The target, a Corynebacterium IrrE N-terminal-like domain-containing protein: MGVEVVYHRGGVKGLWIPETRTITLREGMGHRKLRSTFAHELGHAAHDDWPMQDRRLHARQEKAADEFAACVLITPESYEQAERLVGCHEGSMAIELGVTTHIINAWRNLYARQFA

The starting antibody Fv: VH: EVKLHQSGAELVNPGASVKISCKAPGYTFTDFDMEWVKQRPGHGLEWIGEIDPDDGETNYNEKFKDKATFTADTSSNTAYMQLSSLTSDDSAVYYCAKEDDGYWGQGTTVTVSS VL: DIELTQSPSSMYASLGERVTITCKASQDDIGVVNWFQQKPGKSPKTLIYHNTRLYDGVPSRFSGSGSGQDYSLIISSLEFEDMGIYYCLQFGENHATFGGGTKLELK

Predicted starting complex, target first:
């Protein structure tokens, strides 16, 4: 709500542009990349992220956007079902859940932190 | 300043192959495409193509599709470009660059002897 | 294929002068344009990506503008360290094209 989505050829996979509340997405990405990229940029939108010069603050924003994407795209139930079906290899899990391996690892790190 | 780190200069014979490495330690290697660029001495820049290290998907400039082959090794955060069947036209500086073009390698000079 | 005509091919400018370099695409495309600076013997350095976005660490005197087929790189007040060759890059459907370059020299 209040977010525009526009497409572009080439360049980066996606951007969050806070000045216009716009998410950009690169054309021609496969399903897994598109879903993962869009969910990540939605994370920036949900957090109202603005560019940070401090590298640590920037990294926190990126981590939070990754965690947002992982939680939107993966549930504990879907993760467990996928793992039973294809085993624990991150590549197989990414394909089964329709995400990138980066999002699988974001989920795993988030899950371990919350239940350790 | 951590940038992309390319392998050293190559002097090779015509018809040979060369493999250039590009190590990417300063960011999550699998999140961004790696681009490859050619620059002949005194000439502009020419885009060769790109690879997505996450799944190995490649996209080649038509001009280079029979010349260049990209691979990526996620265990070492290193992208590779192999140039085959070298001729004098392949003598150039070759760069790798991160998807947003923000990080560039230092360049690898390839010289094809006659 | 998309052709990208960059102008001027070279120019002289004085310190403090406003400098404009242009790229004209052969087609109106939804692709993105990036801008680079290259100094002799060095690799290119990104100034602007995604048409108007200033890359981290690039001085604010640099800006990008344009839409459709016409794009510009602007240096609001030229400094000595801005000497070099400037390139634009536009991505197309299945490849990318660099402009021919603009050599910027101190008057």
């Amino acid at each position: 709500m209040g977010v525009e989505v526009v497409y572009h050829r080439g360049g980066v996979k996606g951007l969050w542009i806070p000045e216009t509340r716009t998410i950009t997405l690169r054309e021609g990405m496969g399903h897994r990349k598109l879903r993962s990229t869009f969910a990540h940029e939605l994370g920036h939108a949900a957090h109202d992220d603005w560019p940070m010069q401090d590298r640590r603050l920037h990294a926190r924003q990126e981590k939070a956007a990754d965690e947002f994407a992982a939680c939107v795209l993966i549930t504990p139930e879907s993760y467990e079902q996928a793992e039973r079906l294809v085993g624990c290899h991150e590549g197989s899990m990414a394909i089964e859940l329709g995400v990138t391996t980066h999002i699988i690892n974001a989920w795993r790190n988030l899950y371990a932190r919350q239940f350790a | 300043e951590v940038k992309l780190h390319q392998s050293g200069a190559e002097l090779v014979n015509p018809g040979a192959s060369v493999k250039i490495s590009c190590k990417a330690p300063g960011y999550t290697f699998t999140d961004f495409d790696m681009e490859w660029v050619k620059q002949r001495p005194g000439h502009g820049l020419e885009w060769i193509g790109e690879i997505d290290p996450d799944d190995g998907e490649t996209n080649y400039n038509e001009k280079f599709k029979d010349k260049a082959t990209f691979t990526a090794d996620t265990s070492s955060n290193t992208a590779y470009m192999q140039l085959s069947s070298l001729t004098s036209d392949d003598s150039a500086v070759y760069y790798c660059a991160k998807e947003d073009d923000g990080y560039w390698g230092q360049g690898t000079t390839v010289t094809v002897s006659s | 294929d998309i052709e990208l005509t960059q102008s001027p091919s070279s120019m002289y400018a004085s310190l403090g002068e406003r400098v404009t370099i242009t790229c004209k695409a052969s087609q109106d495309d939804i692709g993105v344009v990036n801008w680079f600076q290259q100094k002799p013997g060095k690799s290119p350095k990104t100034l602007i990506y995604h048409n108007t976005r200033l890359y981290d660490g690039v001085p604010s005197r640099f800006s990008g503008s344009g839409s459709g087929q016409d794009y510009s790189l602007i240096i609001s007040s030229l400094e000595f360290e801005d000497m070099g060759i400037y390139y634009c890059l536009q991505f197309g459907e299945n490849h990318a094209t660099f402009g021919g370059g603009t050599k910027l020299e101190l008057k």

Binder residues carry H: for the heavy chain or L: for the light chain, target residues have no prefix, and numbering is sequential along each chain. The site centres on a loop from R9 to K13, with basic ends and two glycines and a valine between them. H8, L15 and T24 offer a packing surface on nearby strands, R26 and K33 add positive charge, and T101 and H102 lie on a helix. Every gain, loss or lack of change described here is estimated by computation, as is every structure, and none is measured.

The first variant is H:D33Y/L:H50S. H:D33, in CDR-H1, forms salt bridges with K13 and R26, while L:H50, in CDR-L2, rests against H8, L15 and T24. Predicted affinity decreases sharply, and the starting design remains the current lead. No reliable binding mode emerges, so contacts cannot show which substitution is responsible.

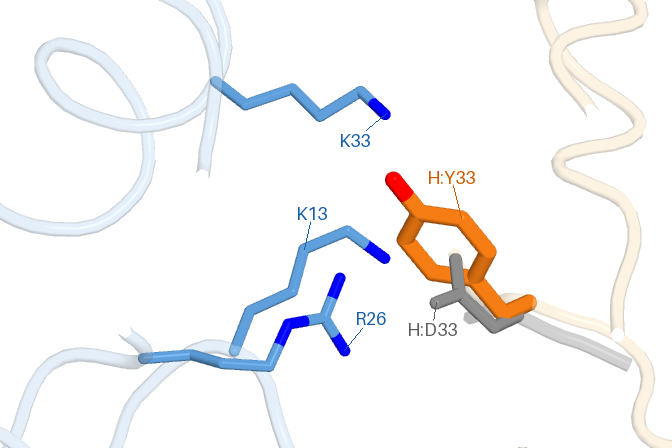
H:D33Y is overlaid on the earlier pose, with the old side chain gray, the new one orange and target K13, R26 and K33 blue. Only one of the repeated predictions is pictured each time, with dashes for its possible hydrogen bonds; the text counts only contacts that most of the models share.

H:D33Y/L:I30P pairs the same tyrosine with a change in CDR-L1, where L:I30 touches R9 and E27 and shares a backbone hydrogen bond with R9. The pair is predicted to be neutral and is not kept. The tyrosine lies against K13 and R26 and hydrogen-bonds to K33, H:E50 replaces H:E99 as a partner for R26, and the proline retains only packing with R9. Since tyrosine can be accommodated, L:H50S is the likelier cause of the earlier loss.

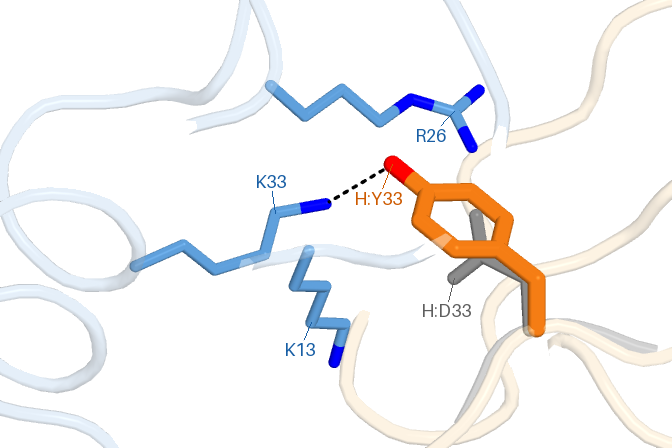
H:D33Y is shown with target K13, R26 and K33.

H:D54S/H:E57Y/H:E99D/L:H50N alters L:H50 and three acids. In CDR-H2, H:D54 hydrogen-bonds to T101 and H:E57 pairs with K33; in CDR-H3, H:E99 covers G11 and V12 and bridges to K13 and R26. The modelled interface deteriorates severely, leaving no dependable pose. Replacing L:H50 is again a suspect, though not the only one.

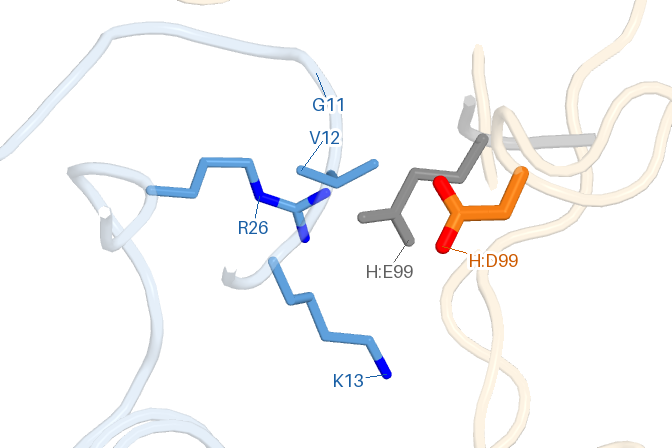
H:E99D is shown with target G11, V12, K13 and R26.

H:F32Y/L:Y49R changes two aromatics that only graze K13 and L15, respectively. It is predicted to be strongly deleterious. The binder cannot be placed with confidence, and the old contacts explain little, although arginine at framework position L:49 may suit this basic site poorly.

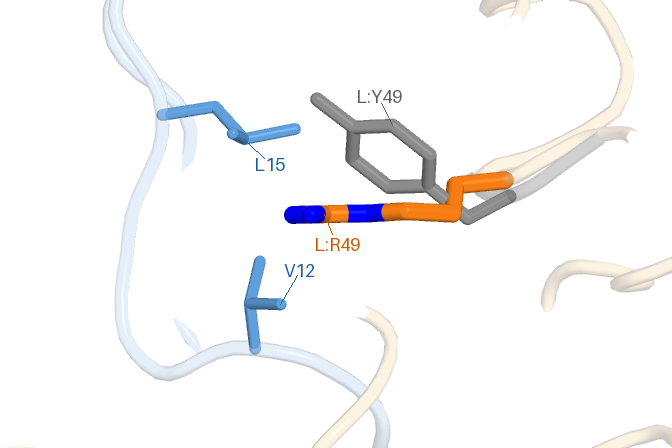
L:Y49R is overlaid on the earlier pose beside target V12 and L15.

In L:H50N/L:F91R, the histidine on the strands is replaced along with the CDR-L3 phenylalanine covering G10 and G11. Predicted affinity falls steeply, again without a trustworthy pose. Glycines expose flat backbone to a ring, and a flexible cation is probably a poor substitute so near R9.

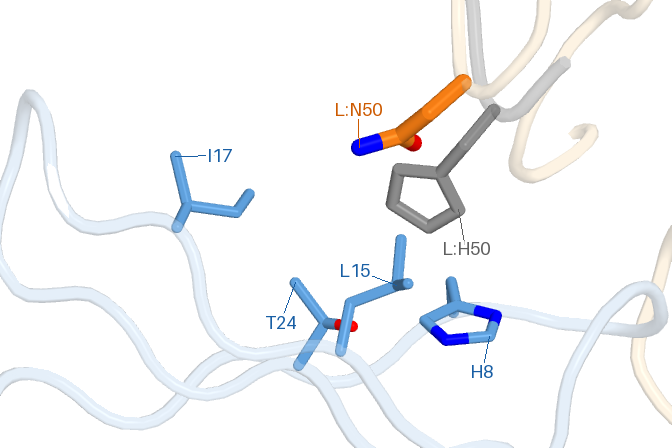
L:H50N is overlaid on the earlier pose with target H8, L15, I17 and T24.

H:D31N/H:D54E/H:E99Q/L:I30K changes H:D31, which hydrogen-bonds to K13 and H102, and revisits the T101 partner, the CDR-H3 glutamate and the isoleucine beside E27. The modelled interface improves, and this becomes the current lead. L:K30 forms a salt bridge with E27, while the longer H:E54 reaches T100 and bonds to both backbone and side chain of T101. H:Q99 stays on G11 and V12 without its salt bridges, and H:N31 makes only faint contact. The gains at E27 and T101 plausibly outweigh those losses, but no substitution is isolated.

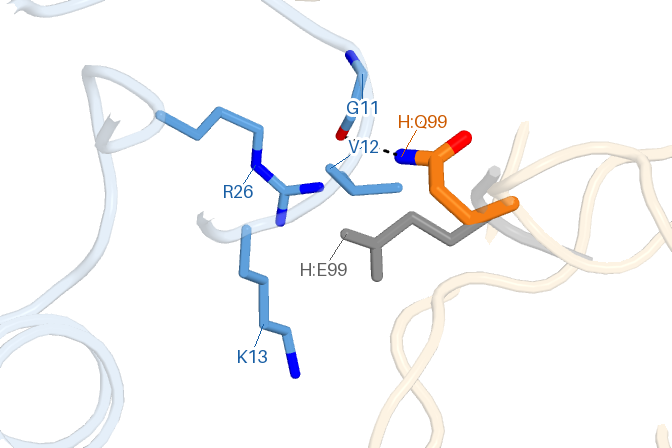
H:E99Q is shown with target G11, V12, K13 and R26.

H:T28N/H:D100G replaces a threonine that brushes H102 and an aspartate lying against V12. Predicted affinity increases, and both are carried forward. H:N28 only skims D66 and H102, and H:G100 scarcely reaches V12. No new contact explains the gain, though removing a carboxylate from beside valine may lower the cost of shedding water.

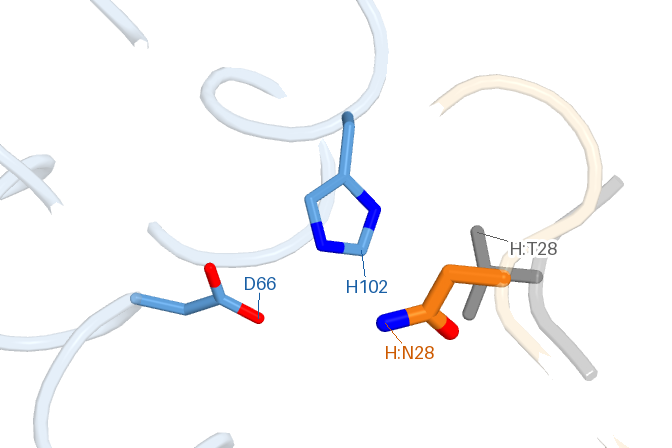
H:T28N is shown with target D66 and H102.

In L:G31S/L:H95T, the original glycine lightly touches R9 and the histidine has no persistent target contact. The pair is predicted to be beneficial and joins the current lead. Neither position gains a contact, but H:F32 now meets V12 and L:V32 meets G10, while L:F91 leaves G11. An indirect adjustment of the loops may be responsible.

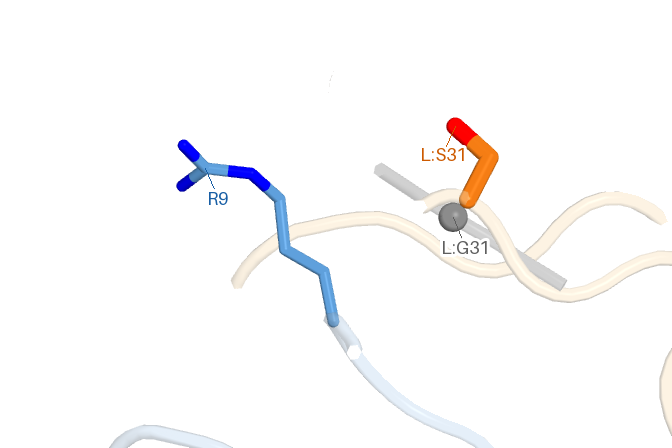
L:G31S is shown beside target R9.

H:E57V/L:F91L replaces one of the acids paired with K33 and the ring over G10. It is expected to reduce affinity greatly and is set aside. Leucine contacts both G10 and G11, but valine hardly reaches K33, and H:F32 loses V12. The missing salt bridge and the loss of a flat aromatic face could each contribute.

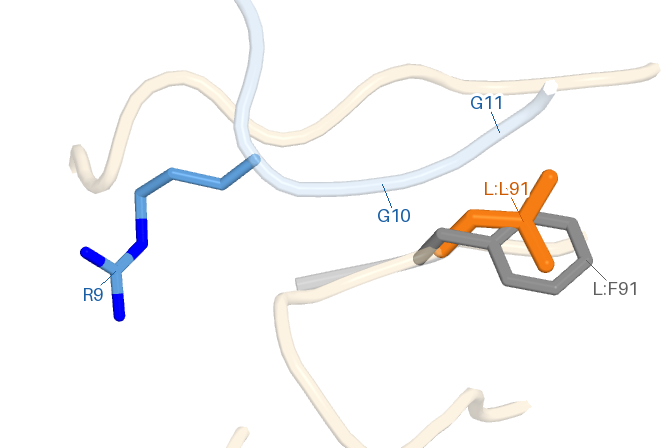
L:F91L is shown with target R9, G10 and G11.

H:D52K/L:E93P changes an aspartate that now bridges K13 and K33 and a glutamate at the fringe of R9. The modelled interface deteriorates drastically, and no credible complex is found. Placing lysine between two target lysines probably turns attraction into repulsion, although proline may also distort CDR-L3.

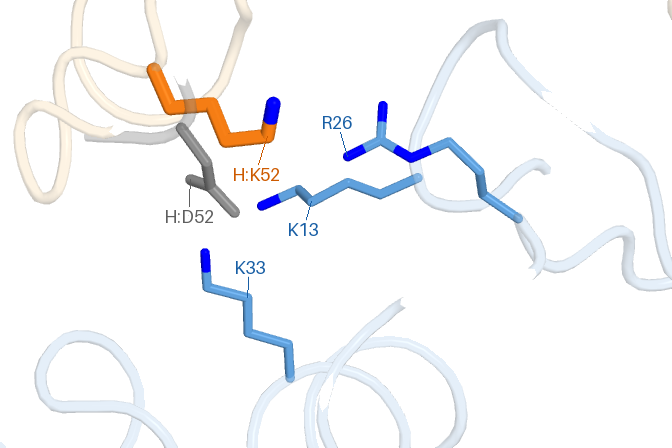
H:D52K is shown with target K13, R26 and K33.

H:N31Q/L:Y55A lengthens a residue in marginal contact with K13 and H102 and trims a tyrosine with no stable target partner. It is expected to enhance affinity and becomes the current lead. H:Q31 hydrogen-bonds to E62, while L:A55 remains out of contact. The extra methylene seems to bring the amide within reach of a new partner, though an indirect contribution from alanine cannot be excluded.

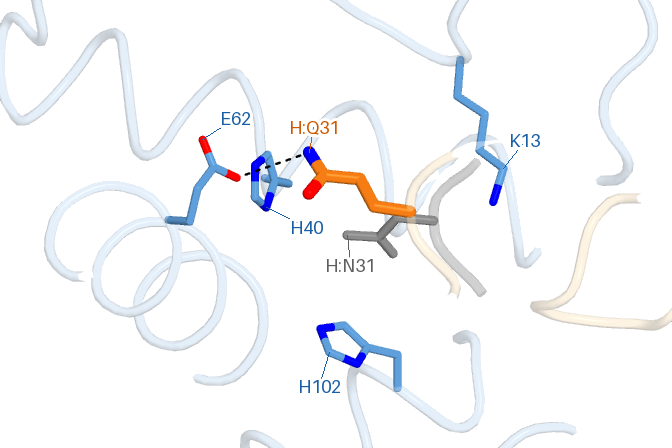
H:N31Q is shown with target K13, H40, E62 and H102.

H:D33E/H:G100F/L:Y49G/L:H50Y alters the R26 salt bridge, the light contacts with V12 and L15, and the histidine against H8 and L15. Predicted affinity decreases markedly, so the current lead stands. H:E33 keeps R26 and L:Y50 additionally reaches I17 and T24, but H:F100 and L:G49 make no lasting contact. The heavy chain also loses contacts with G11, V12 and K13, suggesting that wider coverage of the strands cannot compensate for a poorer fit on the loop.

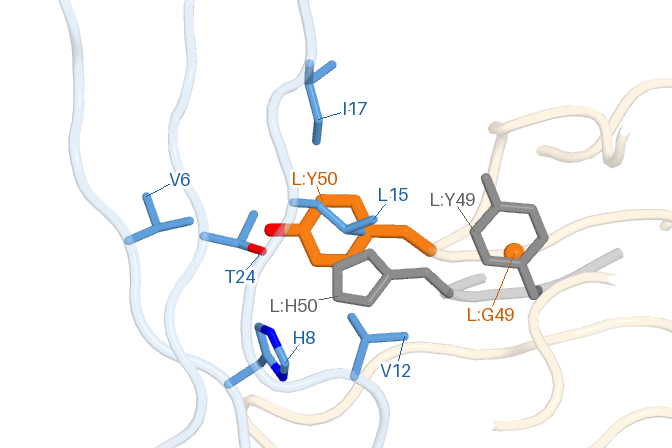
L:H50Y and L:Y49G are shown with target H8, V12, L15, I17 and T24.

In H:N28D/H:T30S/H:E54P/L:F91L, the heavy-chain residues being replaced hydrogen-bond to H102, K13 and T101, respectively, and L:F91 covers both glycines. The combination is predicted to be highly deleterious. H:D28 keeps H102 but sits near the like charge of D66, H:S30 loses the bond to K13, and H:P54 leaves T100 and T101, while leucine preserves the glycine contacts. Repulsion and lost hydrogen bonds are plausible causes, though leucine has now appeared in two large losses.

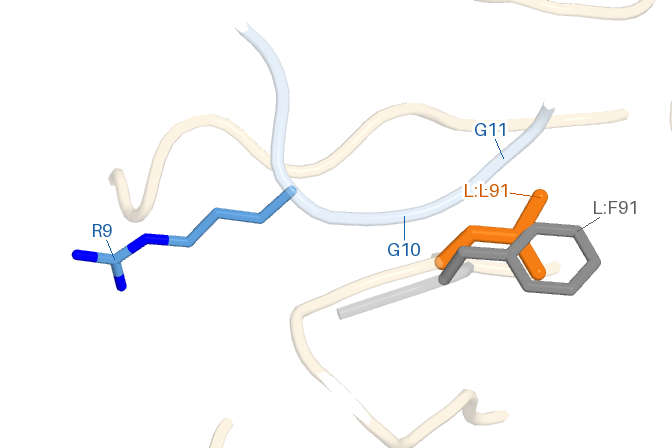
L:F91L is shown against target R9, G10 and G11.

H:Q99H/L:K30E changes the glutamine on G11 and V12 and the lysine that holds R9 through its backbone and E27 through its charge. The modelled interface deteriorates greatly. Histidine preserves the packing, but L:E30 merely grazes Y7, H8 and R9. Charge reversal near E27 is the likelier cause, a reminder that a largely basic site need not favor acids everywhere.

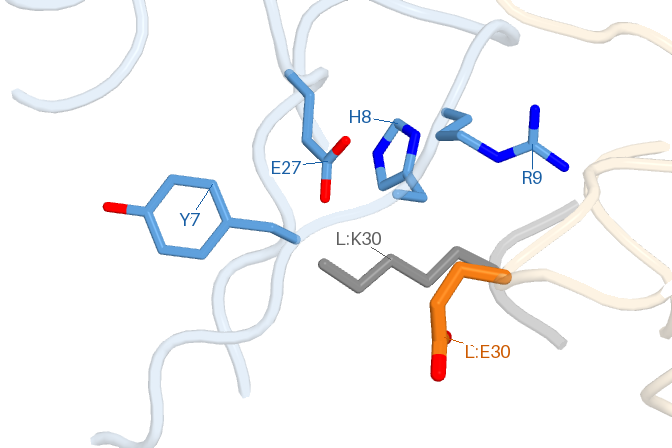
L:K30E is shown with target Y7, H8, R9 and E27.

H:N28G/L:G92P replaces the asparagine bonded to H102 and a glycine at the edge of R9 and G10. Predicted affinity decreases, though less steeply than for the preceding variant. The H102 bond disappears, and CDR-L1 loses packing along R9 to G11, perhaps because proline constrains the neighbouring CDR-L3.

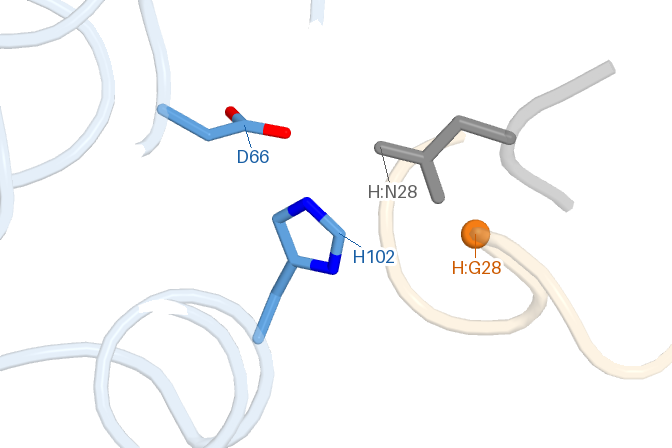
H:N28G is shown with target D66 and H102.

H:D55W/L:F91E exchanges an acid paired with K33 for a ring, and the ring on G10 and G11 for an acid. This is expected to reduce affinity substantially. The binder shifts, with tryptophan against T100 and L:E91 out of steady contact. The new packing apparently cannot repay a lost salt bridge and uncovered glycines.

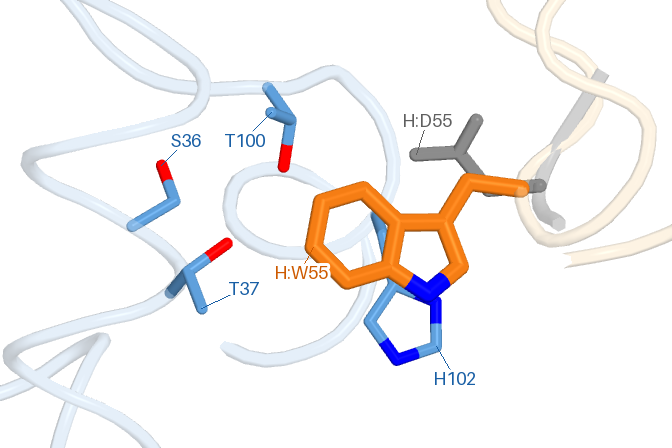
H:D55W is shown with target S36, T37, T100 and H102, with the old binder overlaid on the new pose.

H:D33E/H:D52E/L:R53N/L:F91T lengthens the acids facing R26, K13 and K33, and replaces both an arginine skimming L15 to I17 and the ring on the glycines. It is predicted to be strongly deleterious and is not adopted. Both glutamates form salt bridges, and threonine bonds to the G11 backbone, yet other binder residues lose contacts with R9, V12 and K13. Longer acids or the missing ring may disturb the fit around the loop.

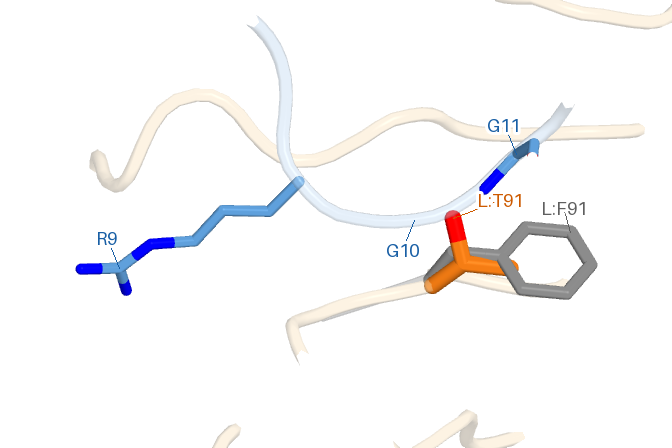
L:F91T is shown with target R9, G10 and G11.

The best design therefore carries H:T28N/H:D31Q/H:D54E/H:E99Q/H:D100G and L:I30K/L:G31S/L:Y55A/L:H95T, and its modelled interface is confidently placed and much improved over the start.

Its sequence: VH: EVKLHQSGAELVNPGASVKISCKAPGYNFTQFDMEWVKQRPGHGLEWIGEIDPEDGETNYNEKFKDKATFTADTSSNTAYMQLSSLTSDDSAVYYCAKQGDGYWGQGTTVTVSS VL: DIELTQSPSSMYASLGERVTITCKASQDDKSVVNWFQQKPGKSPKTLIYHNTRLADGVPSRFSGSGSGQDYSLIISSLEFEDMGIYYCLQFGENTATFGGGTKLELK

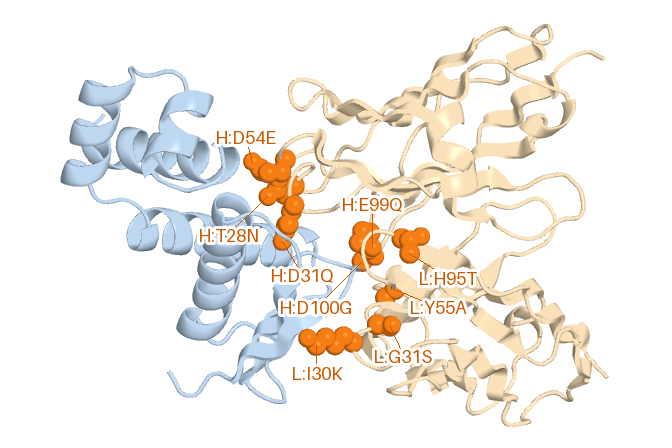
The whole complex is shown with the target pale blue, the binder pale orange and side chains that differ from the start as orange spheres.

The predictions favor a binder that matches charges locally. Aspartates at H:33 and H:52 and acids at H:55 and H:57 meet K13, R26 and K33, while L:D28 and L:D29 meet R9 and lysine at L:30 meets E27. The middle of the target loop favors uncharged packing from H:F32, H:Q99, L:V32 and L:F91, with L:H50 on the adjacent strands. Around this core, polar side chains of suitable length supply hydrogen bonds: H:N28 to H102, H:Q31 to E62 and H:E54 to T101.

The predictions disfavor charge reversal at H:52 or L:30, an acid beside D66, removal of the acids around K33, and every tested replacement of L:Y49, L:H50 or L:F91. Because the substitutions come in combinations, each of these preferences is an inference. Together they suggest that a new contact is worth having only when the close fit along R9 to K13 survives.